User: The target is NIF system FeS cluster assembly NifU N-terminal domain-containing protein: MNDFAKLFEFEDLGQVLVMLDRGDDGPEVRLYFKPDGLGVCSVACSNFPGDEDEQWDHAEKGFATVDSQGVHSIVAKAMKVVPASLG
The starting nanobody, numbered sequentially, is: QVQLVESGGGLVQAGDSLRLSCAASGLTISLNTMGWFRQAPGREREFVASIAWFGSTYYGTDSVKGRFAISRDNAKNTMYLQMNSLKPEDTAVYYCAAKTPGTRPSPYDYWGQGTQVTVSS

Folding the sequences together gives this model.
Amino acid sequence: MNDFAKLFEFEDLGQVLVMLDRGDDGPEVRLYFKPDGLGVCSVACSNFPGDEDEQWDHAEKGFATVDSQGVHSIVAKAMKVVPASLG
Amino acid sequence: QVQLVESGGGLVQAGDSLRLSCAASGLTISLNTMGWFRQAPGREREFVASIAWFGSTYYGTDSVKGRFAISRDNAKNTMYLQMNSLKPEDTAVYYCAAKTPGTRPSPYDYWGQGTQVTVSS
């Protein structure tokens, strides 16, 4: 079981996947969602300060704070302005 | 088009407070890492603060920690930098910046034109 992924399901937004994973230049907390009629949305990446150990500590603590209410709020807001954000 | 517009800079005295605003259009601040940078004359641009899409905040140096606070208003698509207990050393052009999503982390992709903050003793 991967402790670095959280799957959220919403009646109005569908499925949203949040992942803590290793990126090319350090840890990432990624968000994936597919809004109707808008195609696949890309990951919102976070920049973590410090050395590698500090970056992972920040990322893990940040990932731990991600919950259903916060994800819903962010994605619902993004869907109102998605065409500009998605390019 | 992505556009970031800073406001709120000016001339103040040591000990004063200022709040900088960064109004964004063409991107959604809640889906991006947003940050503040500053550049004093003759010095390299330095990281001041950032706010992750999930809400966590990060600060560049101990000298700004506890005095400055980054925040955002997702409904207004606007980021803020509250600067308290200002010192002459805080004199700089302050820039807001956005790091957009991609297949890998990248430097901040979009930058405002900056707002001057001048702190006299």

Reply: All structures and binding effects discussed here are computed, not measured.

User: The binder's CDR3 residue Pro101 rests on target Ser42 and Val43. Assuming P101A were built, would it beat the starting design?

Reply: Most likely, and by far, so it becomes the template. Ala101 packs against target Val43 and Ala44, and its backbone hydrogen-bonds to Arg30 and Ser42. Binder Thr33 and Trp53 also gain hydrogen bonds to target Ser46. Removing proline's ring frees a backbone NH, probably letting the loop settle against the target's strands.

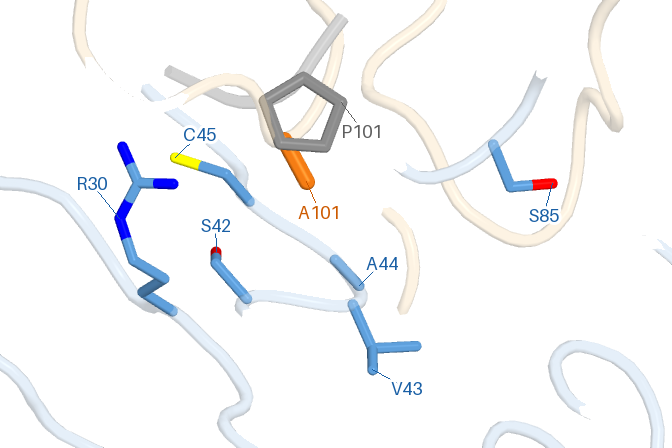
P101A near target Arg30, Ser42, Val43 and Ala44, with the old side chain gray, the new one orange and the target blue. The close-ups each come from a single predicted structure, whose polar contacts are dashed; a bond that most other predictions lack is treated as absent in the text.

User: Tyr108, in CDR3, grazes target Asn47. Would Y108F likely compromise the binder's hold?

Reply: Yes, severely, in the prediction. No reliable pose emerges. So faint a contact doesn't explain that, though the lost hydroxyl may support the loop's shape.

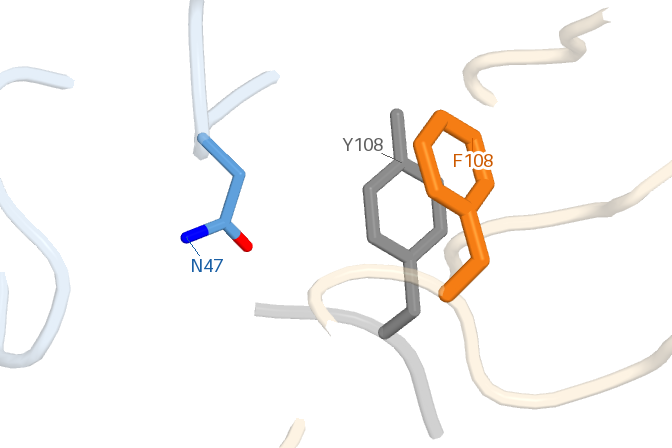
Y108F beside target Asn47.

User: CDR2's Tyr58 lies against target Phe48, Pro49 and His58. Would Y58L be preferred over the template?

Reply: No, the template is predicted to bind far better, and the variant's placement is uncertain. Branched leucine probably cannot replace a flat ring against these cyclic side chains.

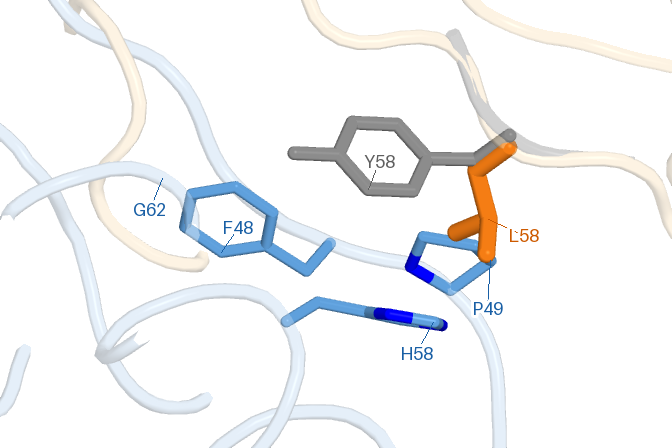
Y58L laid onto the template's pose, near target Phe48, Pro49 and His58.

User: The binder's Leu31, in CDR1, contacts target Ile74 and Ala78. Is L31Y likely to make it stickier?

Reply: No, likely much less sticky, with no dependable binding arrangement. Tyrosine may be too long and rigid for this nonpolar spot on the target's helix.

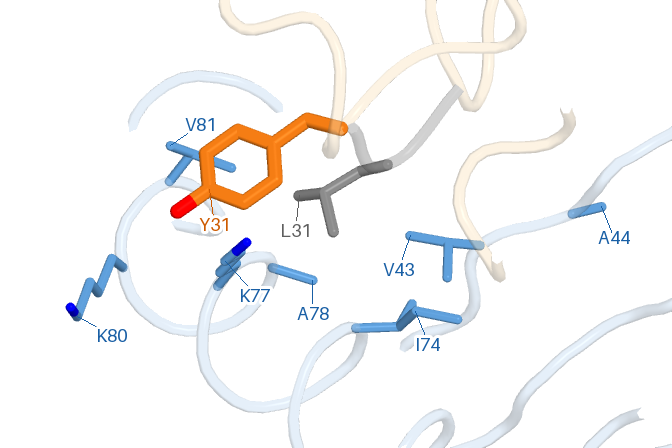
L31Y near target Ile74, Lys77 and Ala78.

User: Back to binder Tyr58, on target Phe48, Pro49 and His58. If Y58H were built, would it beat the template?

Reply: Probably not; it would fall far short, and its docking is unresolved. Histidine keeps a ring, but one perhaps too small and polar to cover this patch.

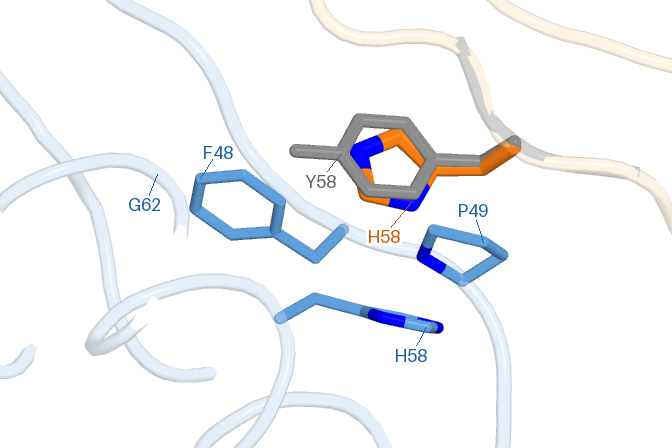
Y58H overlaid on the template's pose, near target Phe48, Pro49 and His58.

User: Binder Ala101 packs on target Val43 and Ala44, with backbone bonds to Arg30 and Ser42. Would A101Y likely weaken the hold?

Reply: Yes, a weaker hold is expected. The pose shifts, and Tyr101 keeps only the Val43 contact. Binder Trp53 now reaches target Val43, but loses its hydrogen bond to Ser46, while binder Thr33 loses those to target Cys45 and Ser46. The bulky ring presumably holds the backbone away from the strands.

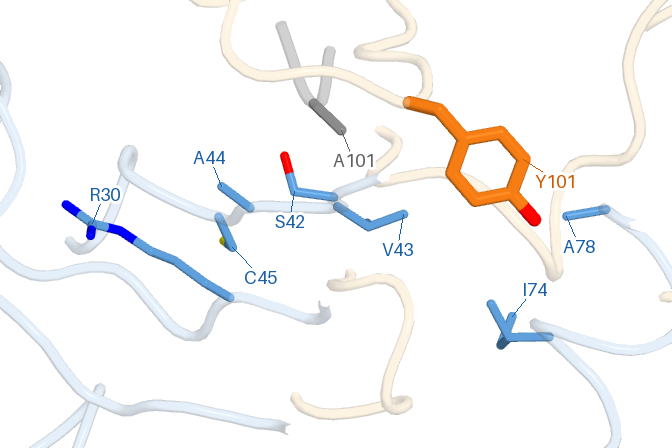
A101Y near target Arg30, Ser42, Val43 and Ala44.

User: CDR3's Thr100 only brushes target Cys45. Would the T100I design be preferred?

Reply: No, they are predicted to bind about equally, so the template stays. Ile100 makes no lasting target contact, which may be why added hydrophobicity brings nothing. Binder Thr33 switches its hydrogen bond from the backbone of target Cys45 to that of Asn47, and binder Ala101 loses its bond to target Arg30.

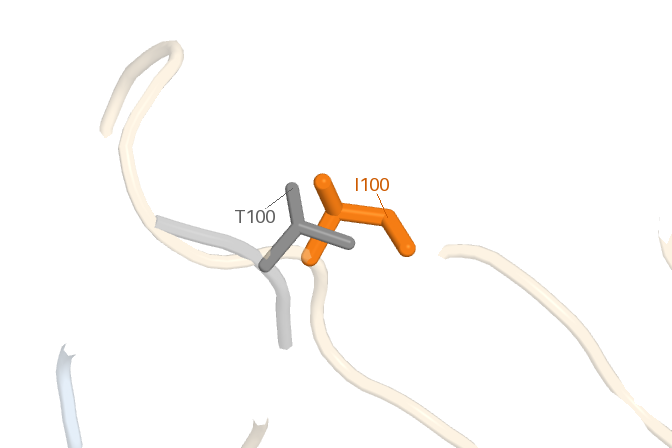
T100I, with no target residue close enough to draw.

User: Is L31D, replacing the binder leucine that touches target Ile74 and Ala78, likely to add stickiness?

Reply: No, a large loss is predicted, without a trustworthy pose. Burying aspartate's charge against nonpolar side chains would be costly. Together with tyrosine, this suggests that both size and hydrophobicity matter here.

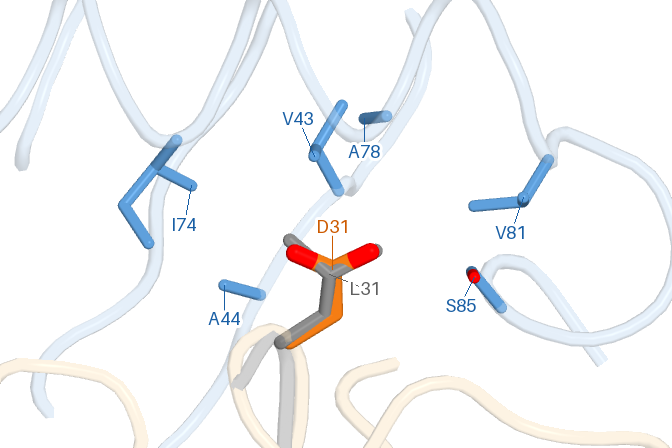
L31D laid onto the template's pose, near target Ile74, Ala78 and Val81.

User: CDR2's Phe54 nestles among target Val29, Ser46, Phe48, Gly62 and Val66. Would F54Y, once built, outdo the template?

Reply: Probably not; it would trail badly, with no convincing complex. This largely hydrophobic pocket seems to lack room or a partner for the added hydroxyl.

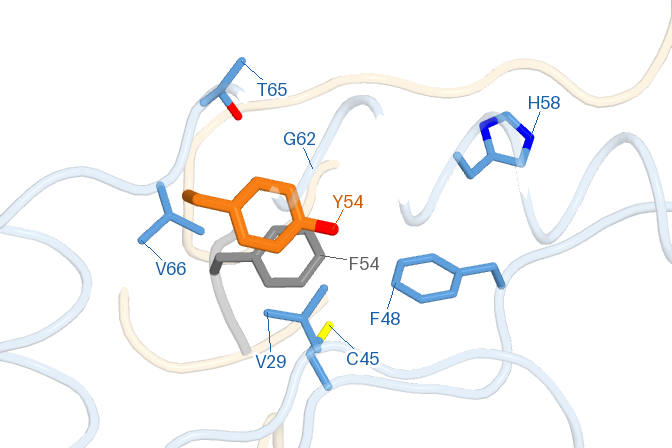
F54Y among target Val29, Phe48, Gly62 and Val66.

User: Ser56, also in CDR2, just skims target Thr65. Would S56F likely compromise the hold?

Reply: Yes, it is expected to weaken greatly, and the binder finds no settled position. A large ring may crowd the target's helix.

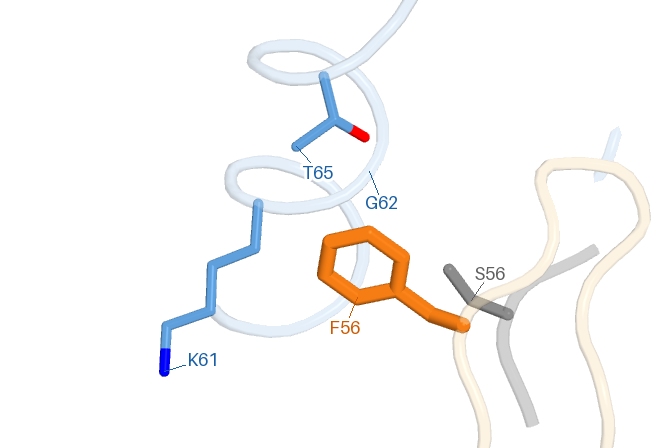
S56F near target Lys61, Gly62 and Thr65.

User: CDR2's Trp53 packs against the target's Val18, Leu31, Ala44, Cys45, Ser46, Val66 and Ile74. Its side chain hydrogen-bonds to the Val29 backbone, and its own backbone to Ser46. Would W53Y be preferred?

Reply: No, the predictions strongly favor the template and cannot place the variant with confidence. Tyrosine probably underfills the pocket and cannot reproduce the hydrogen bond from tryptophan's ring NH.

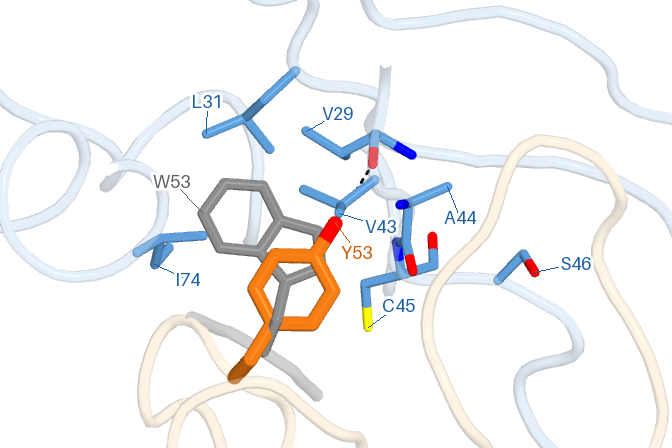
W53Y among target Val29, Leu31, Ala44 and Ile74.

User: Binder Ser56 hardly reaches target Thr65. Is S56R likely to make the binder stickier?

Reply: No, likely far less sticky, and the pose is doubtful. Like phenylalanine, arginine may be too big, and its charge could be unwelcome near target Lys61.

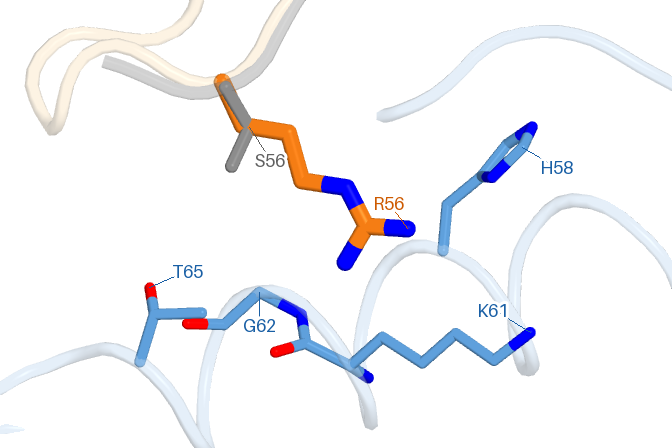
S56R overlaid on the template's pose, near target Lys61 and Thr65.

User: CDR3's Lys99 leans on target Asn47. Supposing K99H were made, would it beat the template?

Reply: Probably not; it would fall short. His99 gives up that packing and only grazes target Cys45. It likely lacks lysine's reach, and its steady positive charge near target Glu28.

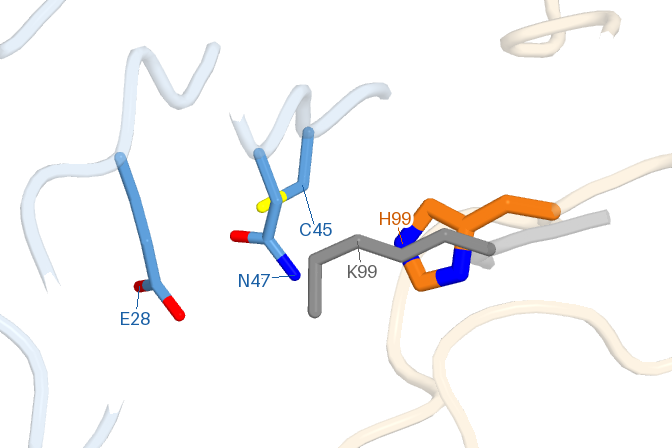
K99H near target Glu28, Cys45 and Asn47.

User: Would Y58T, at the binder tyrosine covering target Phe48, Pro49 and His58, likely loosen the hold?

Reply: Yes, sharply, as modelled, leaving no credible pose. Threonine is presumably too short to span the patch.

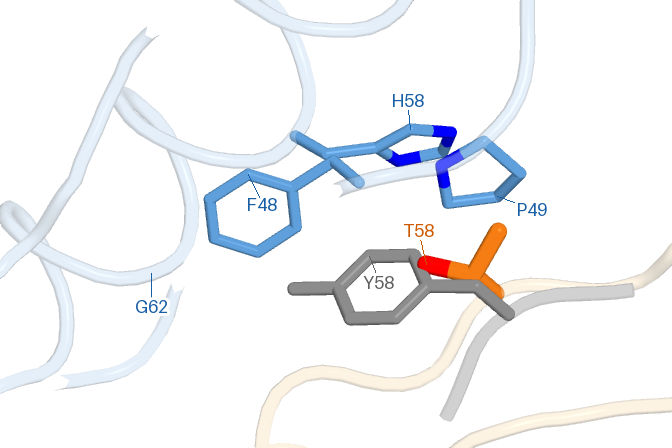
Y58T near target Phe48, Pro49 and His58.

User: Would Y58W, replacing that same ring against target Phe48, Pro49 and His58, be preferred over the template?

Reply: No, it is predicted to bind far worse, with its orientation uncertain. Smaller residues and a larger aromatic all fare badly, suggesting a close fit to tyrosine's shape, and perhaps a role for its hydroxyl.

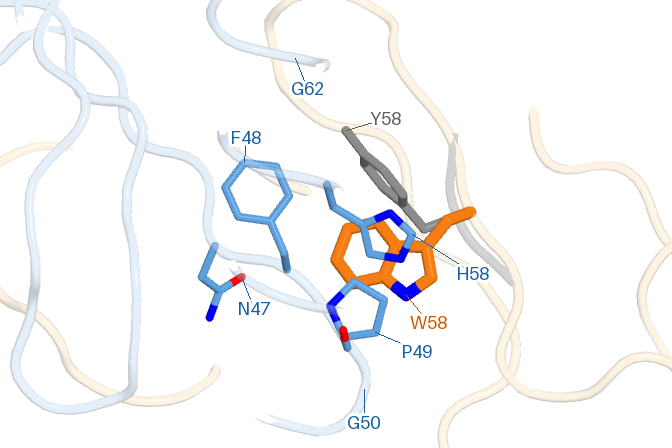
Y58W laid onto the template's pose, near target Phe48, Pro49 and His58.

User: The backbone of CDR3's Pro107 hydrogen-bonds to target Asn47. Is P107G likely to make the binder stickier?

Reply: Yes, likely stickier, and it joins P101A in the template. The Gly107 backbone bonds to target Asp25 instead, and binder Lys99 gains packing on target Ser46. Binder Trp53 loses its bond to target Ser46 and its contacts with Val66 and Ile74. Glycine's flexibility may let CDR3 sit well enough to outweigh those losses.

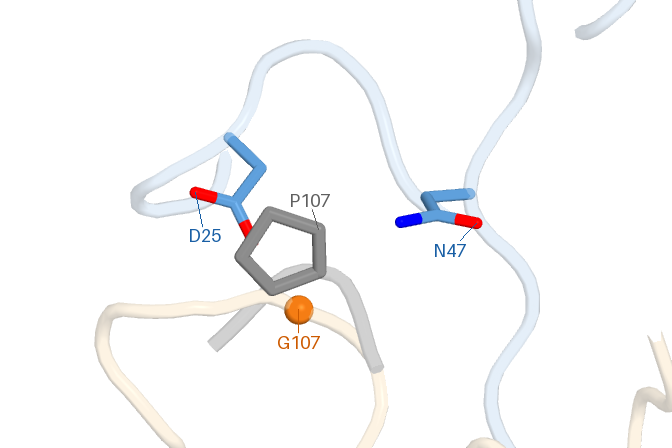
P107G near target Asp25 and Asn47.

User: Binder Ser56 has only a glancing contact with target Thr65. Assuming S56V were built, would it beat this template?

Reply: Most likely, yes, and the substitution is kept. Val56 packs against target Thr65. Valine seems to add just enough nonpolar surface to meet the helix, without the bulk of phenylalanine or arginine.

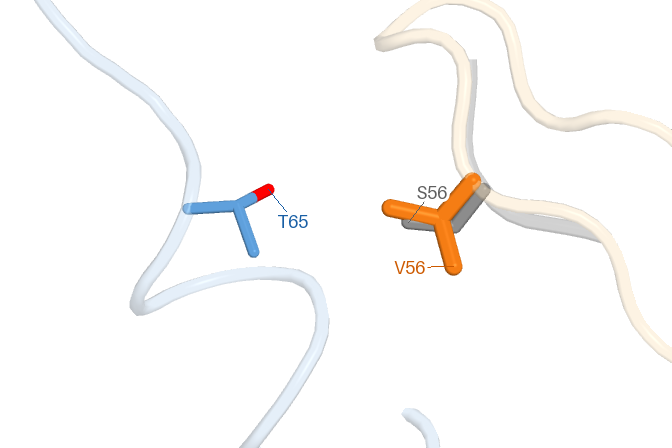
S56V beside target Thr65.

User: Which design is best overall?

Reply: P101A+P107G+S56V, which has a confidently modelled interface and is predicted to bind far better than the start: QVQLVESGGGLVQAGDSLRLSCAASGLTISLNTMGWFRQAPGREREFVASIAWFGVTYYGTDSVKGRFAISRDNAKNTMYLQMNSLKPEDTAVYYCAAKTAGTRPSGYDYWGQGTQVTVSS

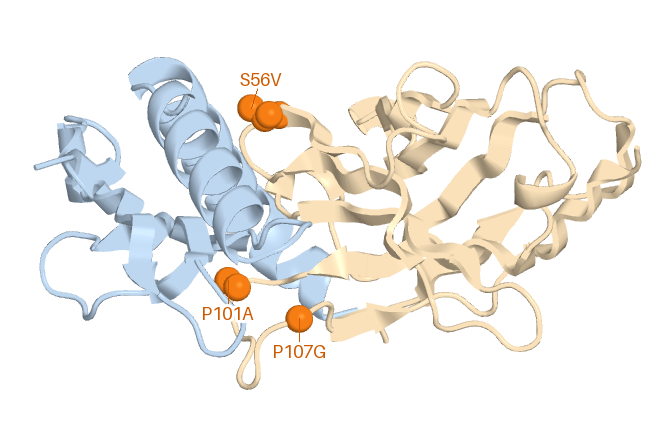
The final complex, with the target pale blue, the binder pale orange and the substituted side chains as orange spheres.

User: What does this target want from a binder?

Reply: The predictions favor a closely fitted hydrophobic core. Binder Trp53 fills the pocket around the target's Val18, Val29 and Leu31, while binder Phe54 sits among target Val29, Phe48, Gly62 and Val66. Binder Tyr58 covers target Phe48, Pro49 and His58, and the binder's own Leu31 meets the helix at Ile74 and Ala78.

Around that core, they favor a small residue with a free backbone NH at binder position 101, flexible glycine at 107 and compact, nonpolar valine at 56. In the final model, binder Lys99 forms a salt bridge with target Glu28, and binder Thr33 hydrogen-bonds to target Cys45 and Ser46.

They disfavor large side chains at binder positions 56 and 101, extra bulk or negative charge at 31, and histidine at 99. Even conservative aromatic swaps at 53, 54, 58 and 108 are predicted to cost heavily.